How can a small helical binder cover greasy side chains without stranding the charges beside them? This site on ketosteroid isomerase from Aliterella atlantica CENA595 posed that problem, mixing aromatic and aliphatic residues with acidic and basic ones.

Target sequence: MSQAAQKAAISQYYASLAAMDRDGWLEVLAADAVIYDPVGKPPLRVQENSPKFFDLLSRFYKQFAIVQDYVFIVGQKAAVKWTMRVVAINERTAKAEGISVFEFDKQGKIALIESYWDEASIKGQLAG

Starting 64-residue minibinder: QEEEDLTAEEKKEAVKSMIQDAMDIYAGDDDIEEFLKILKKELEDADEDEIEYLYRIYNFFFFF

Predicted starting complex, target first:
Amino acid sequence: MSQAAQKAAISQYYASLAAMDRDGWLEVLAADAVIYDPVGKPPLRVQENSPKFFDLLSRFYKQFAIVQDYVFIVGQKAAVKWTMRVVAINERTAKAEGISVFEFDKQGKIALIESYWDEASIKGQLAG
Amino acid sequence: QEEEDLTAEEKKEAVKSMIQDAMDIYAGDDDIEEFLKILKKELEDADEDEIEYLYRIYNFFFFF
């Protein structure tokens, strides 16, 4: 799989989250994909719970965007430095940055995501 | 670690706490508060498999 196709899959992953687009999100994920976000918490298994995940996103966030600041690809893995901006439905805002590692399967689908960031910082900003 | 050793009841209490944190954050928004009450009811009625599922969802990418 080309690096251009890998970058497109990562971009679609983040764009689908921002658009609350479950179908676009699933299209780039392996059926058995596992997402650690952040690392240290229990993973999301894509096959088990994606409808509920998007329902919750739409209920709490007015605007949710992740911008890819840097993308580095080696073999079937990518490291992405990102900035995230959130506007909660109560109009409070938060900003965070982090690094995510993506692993692709042989079919070019994202099979594993491991995200490194401080989730507590976002919670503090949204609380006041 | 901590999740690997938690019982279904401990996971249920963790999810209750996360929902309560969200209620505190979104206090005054009637639509969100009503939705959170529905989620609490769903948790109260959940079996062990559903509790595990909700525990994973509420720990994933949600900041409340």

Every structure and outcome here came from computational prediction, with nothing measured at the bench. Each variant was compared with its parent, the best design up to that point. Residues belong to the binder unless assigned to the target.

## Variant 1: F60Y+F61T

In helix 3, Phe60 touched target Ile35, Asp37, Leu44 and Phe53, while Phe61 reached target Phe53, Phe64 and Trp117, among others. Predicted affinity held steady, and the parent stayed. Tyr60 gained hydrogen bonds to the target backbone, perhaps offsetting the smaller Thr61's reduced packing.

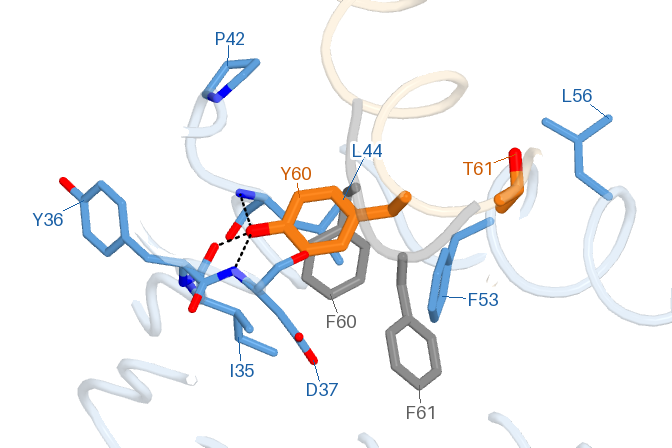
F60Y+F61T near target Asp37, Leu44 and Phe53, with old side chains gray, new ones orange and target residues blue. Only one of the repeated predictions is pictured each time, with dashes for its possible hydrogen bonds; the text follows the consensus of the predictions, so the two can differ.

## Variant 2: F61W+F62W

Phe61 lay against the target's aromatic cluster, whereas Phe62 only grazed the surface. The variant ranked about level and was not kept. Trp62 settled among target Tyr61, Phe64 and Trp117, but Trp61 lacked the old contact with target Trp117, suggesting that packing was merely redistributed.

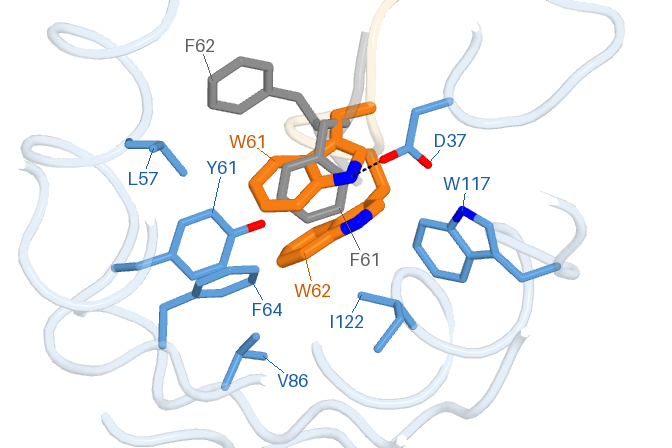
F61W+F62W beside target Tyr61, Phe64 and Trp117.

## Variant 3: F35M+F62Y

Phe35, in helix 2, rested on target Leu56, Arg59 and Phe60; Phe62 was scarcely engaged. The ranking hardly moved, leaving the parent in place. Tyr62 brushed target Lys123, and Met35 still covered target Arg59 and Phe60, so a flexible hydrophobe seemed adequate there.

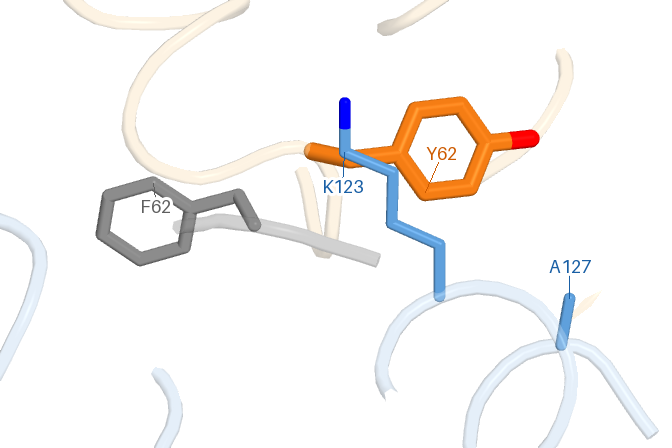
F62Y near target Lys123 and Ala127, with the old binder laid onto the new pose.

## Variant 4: Y58K+F62Y+F64Y

Tyr58 had no consistent partner, Phe62 made glancing contacts, and terminal Phe64 leaned on target Phe60. Predicted affinity fell. The binder could not be placed reliably, so contacts offered no explanation.

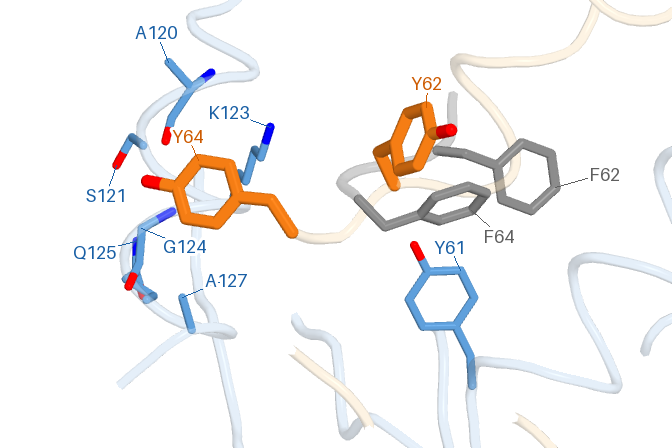
F62Y+F64Y near target Tyr61 and Lys123, with the variant laid onto the parent's pose.

## Variant 5: Y26K+L54Y+F61L

Tyr26, in helix 1, covered target Phe60, Ile89 and Asn90. Leu54 skimmed target Lys52, and Phe61 met the aromatic cluster. This variant ranked worse. Its binding mode was uncertain, though losing two well-packed rings was a plausible cause.

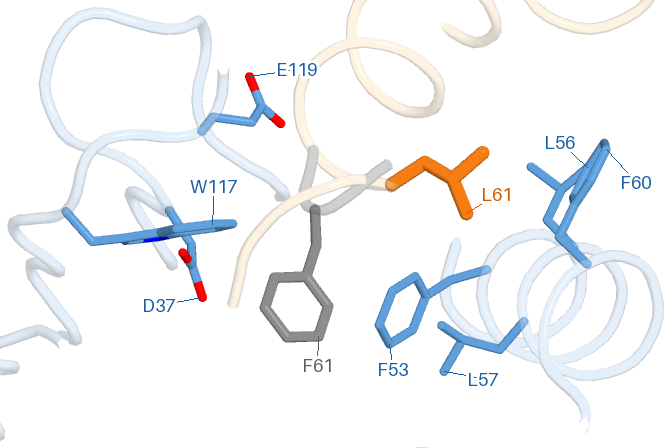
F61L near target Phe53 and Trp117, with the variant laid onto the parent's pose.

## Variant 6: E3W+R56V

Glu3, in the opening loop, hardly reached target Gly40 and Pro42, while Arg56 sat near the like charge of target Arg45. Predicted affinity rose, making this the parent. Trp3 lay along target Lys41, Pro42 and Pro43, and Val56 met target Leu44. Ring packing against prolines, relief of repulsion, or both may have helped.

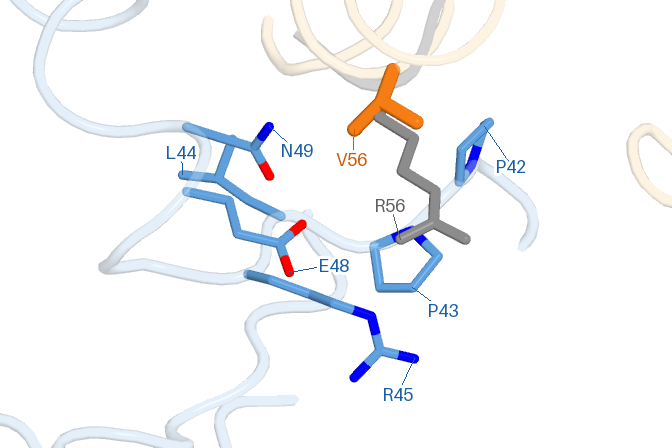
R56V beside target Leu44 and Arg45.

## Variant 7: F61N+F64V

In the new parent, Phe61 touched target Asp37 and Phe53, and Phe64 touched target Phe60. The pair of mutations ranked worse. Asn61 shifted to target Phe60 and Tyr61, while Val64 was nearly free. A polar amide probably suited this greasy patch poorly.

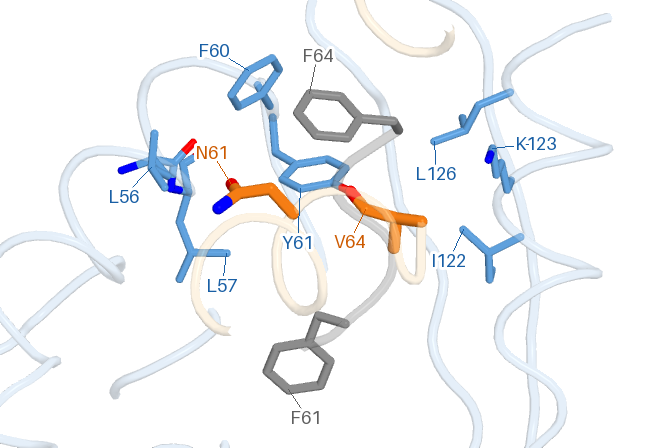
F61N+F64V near target Phe60 and Tyr61, with the old binder laid onto the new pose.

## Variant 8: E42D+F63Y+F64I

Glu42 formed a salt bridge with target Lys52, Phe63 contacted target Phe53, Leu56, Leu57 and Tyr61, and Phe64 met target Phe60. Predicted affinity was essentially unchanged, and so the parent remained. The shorter Asp42 lost the bridge, Tyr63 moved to target Trp117, Glu119 and Ile122, and Ile64 found target Tyr61. A new bridge from Asp21 to target Lys123 may have compensated.

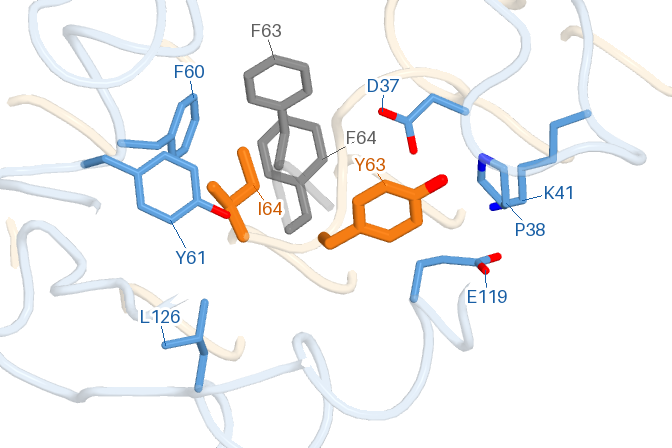
F63Y+F64I near target Phe60, Tyr61 and Glu119.

## Variant 9: Y26A+F62Q+F64Y

Tyr26 and Phe64 both touched target Phe60, and in this parent Phe62 nestled among target Tyr61, Phe64, Met84 and Trp117. Predicted affinity dropped. Ala26 lost steady contact, and Gln62 and Tyr64 only skimmed the target, pointing to lost hydrophobic packing.

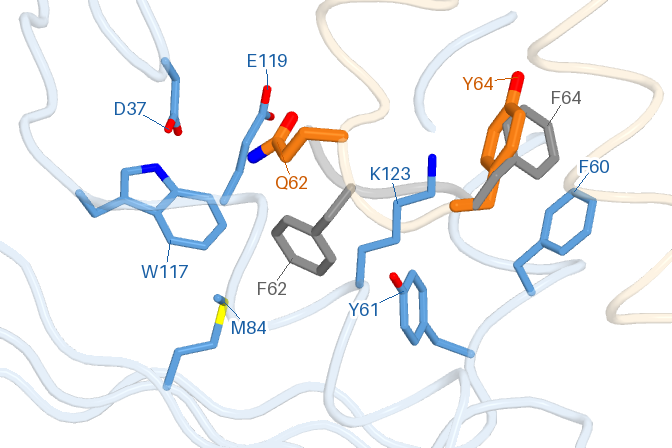
F62Q+F64Y near target Trp117, Glu119 and Lys123.

## Variant 10: Y26Q+F62L

Tyr26 spanned target Phe60, Ile89 and Asn90, while Phe62 occupied the aromatic cluster. The variant ranked far worse. No dependable pose emerged; one or both rings may have been needed to seat this parent.

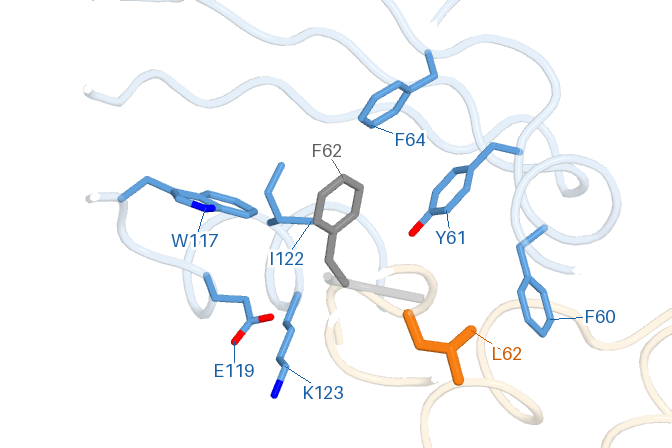
F62L among target Tyr61, Phe64 and Trp117.

## Variant 11: W3Y+V56R

Trp3 lined the target's Lys41 to Pro43 loop, and Val56 touched target Leu44. The result was roughly a tie, so the parent stood. Tyr3 retained target Lys41 and Pro42, while Arg56 again approached target Arg45. That repulsion thus seemed tolerable, hinting that a ring at position 3 mattered more.

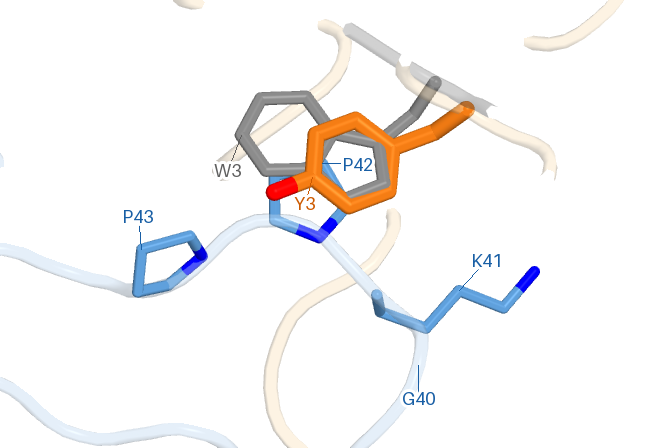
W3Y against target Lys41, Pro42 and Pro43.

## Variant 12: I25L+I32P

Ile25 lay loosely near target Asn90 and Ala127, and Ile32 pressed on target Phe60 and Ile89. Predicted affinity fell sharply. The complex could not be modelled with confidence, but proline, lacking a backbone NH, may have disturbed helix 2.

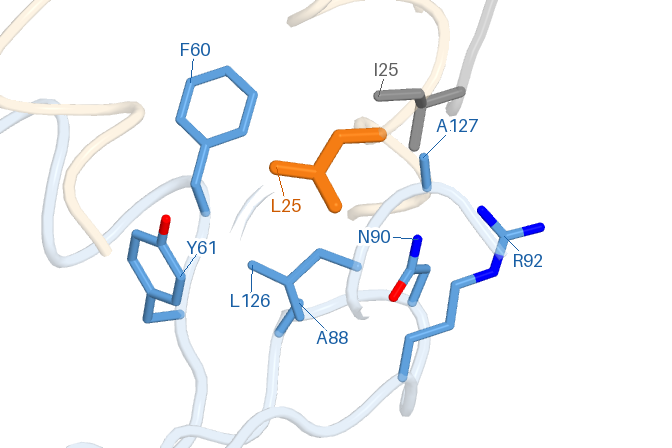
I25L near target Asn90, Arg92 and Ala127.

## Variant 13: F60H+F61I

Phe60 sat against target Ile35, Asp37, Leu44 and Phe53, and Phe61 shared target Asp37 and Phe53. This variant ranked far better and became the parent. His60 kept most of that packing and hydrogen-bonded to the backbone of target Asp37 and Pro42. Ile61 fitted against target Phe53, Leu56 and Leu57, with a backbone hydrogen bond to target Tyr61. Together they apparently matched a polar ring to exposed backbone and an aliphatic group to a greasy helix.

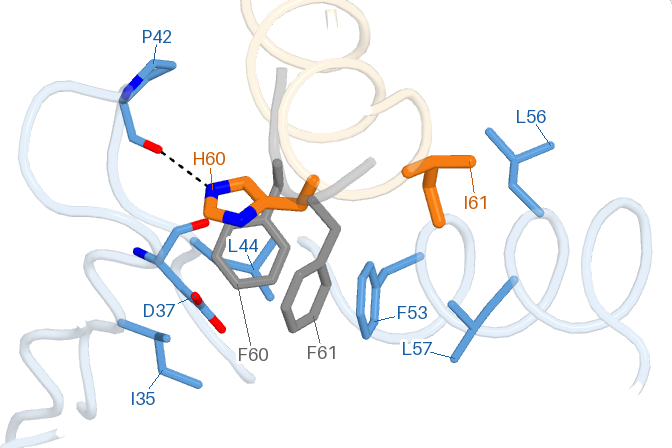
F60H+F61I among target Asp37, Pro42, Phe53 and Leu57.

## Variant 14: L39I+F63K

Leu39 covered target Leu56 and Phe60, while Phe63 now lay on target Tyr61, Trp117, Glu119 and Ile122. Predicted affinity declined. Ile39 disengaged, and Lys63 packed less widely but paired with target Glu119. The salt bridge apparently could not repay the lost contacts, including His60's bond to target Asp37.

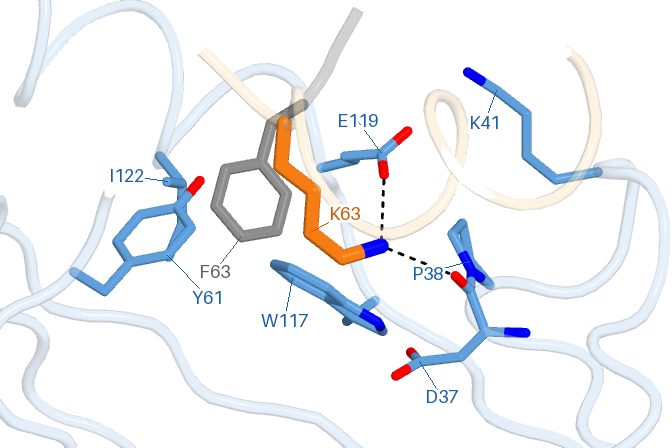
F63K near target Asp37, Trp117 and Glu119.

## Variant 15: I57V+N59T+F64V

Ile57 touched target Asn49, Lys52 and Phe53; Asn59, target Lys41 and Pro42; and Phe64, target Lys123. The variant ranked better and was carried forward. Both valines kept the old partners, Thr59 made a backbone hydrogen bond to target Lys41, and Tyr53 bonded to the backbone of target Glu48. Trimming side chains perhaps let helix 3 settle more snugly.

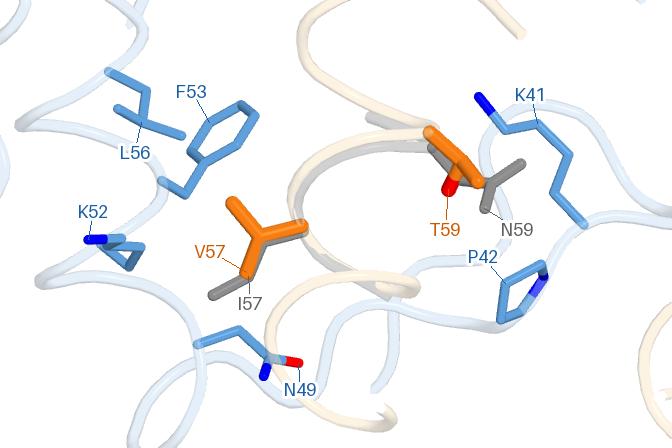
I57V+N59T near target Lys41, Asn49 and Phe53.

## Variant 16: Y26T+I32V

Tyr26 still covered target Phe60, Ile89 and Asn90, with Ile32 also on target Ile89. A large fall in predicted affinity followed. Both smaller residues touched target Phe60, but Phe35 and Leu39 lost target Leu56, suggesting that the original bulk had helped position helix 2.

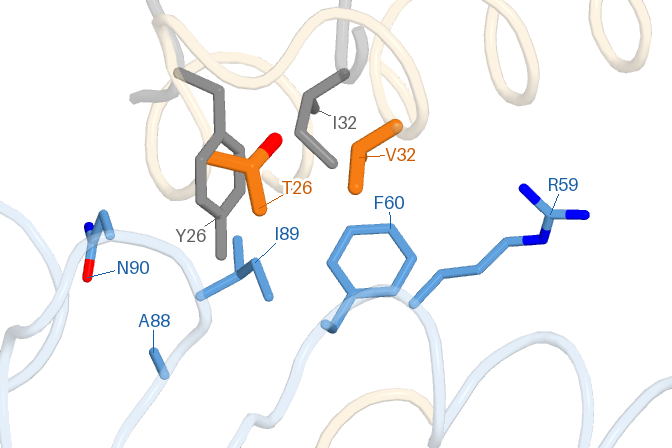
Y26T+I32V beside target Phe60, Ile89 and Asn90.

## Variant 17: Y53N+H60K+F63I

Tyr53 and His60 hydrogen-bonded to the target backbone, and Phe63 spread across the patch around target Trp117 and Ile122. The variant ranked far worse. Asn53 bonded to target Asn49 but lost its packing, Lys60 lost target Asp37, and Ile63 retained only target Glu119. Removing three rings probably cost too much fit, although their shares could not be separated.

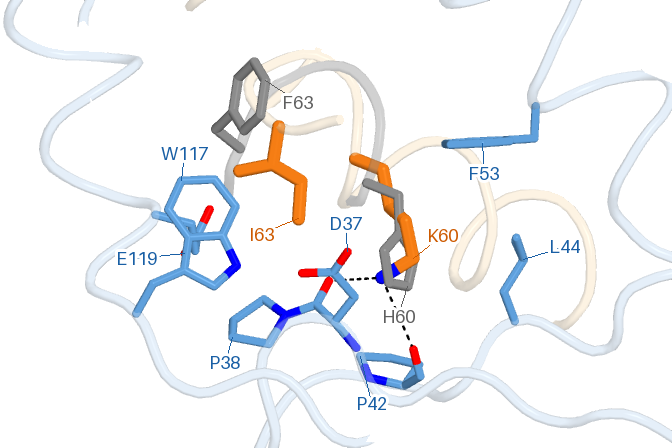
H60K+F63I near target Asp37, Pro42, Trp117 and Glu119.

## What the predictions favored

The best design was variant 15, which carried E3W+R56V+I57V+N59T+F60H+F61I+F64V and ranked far better than the start, with a confidently predicted interface.

Final sequence: QEWEDLTAEEKKEAVKSMIQDAMDIYAGDDDIEEFLKILKKELEDADEDEIEYLYVVYTHIFFV

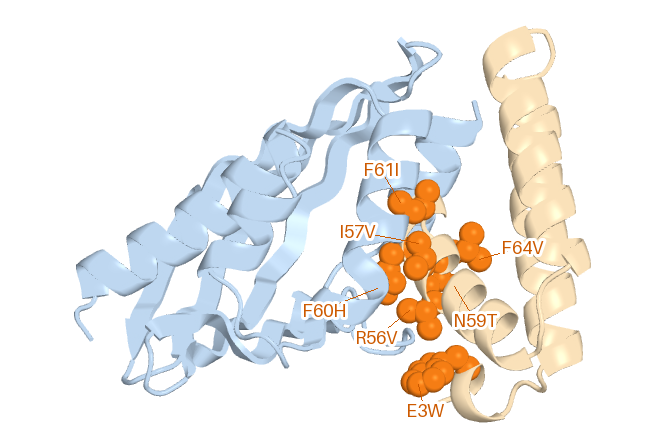
The final complex, with the target pale blue, the binder pale orange and side chains that differ from the start as orange spheres.

Helix 3 and its tail carried much of the modelled interface. The predictions favored a hydrogen-bonding ring at position 60, facing the backbone of target Asp37 and Pro42, paired with an aliphatic residue at 61 against target Phe53, Leu56 and Leu57. They also favored aromatics at 53 and 63, and compact side chains at 57, 59 and 64. Around this center, an aromatic at 3 lined the target's proline loop, while Tyr26, Ile32, Phe35 and Leu39 covered target Leu56, Phe60 and Ile89.

Because mutations always came in groups, each preference remained an inference. Still, every variant that replaced Tyr26 ranked worse, as did those with proline at 32, asparagine at 61, or a nonaromatic residue at 62 or 63. Overall, the predictions favored polar groups that added backbone hydrogen bonds while preserving hydrophobic packing.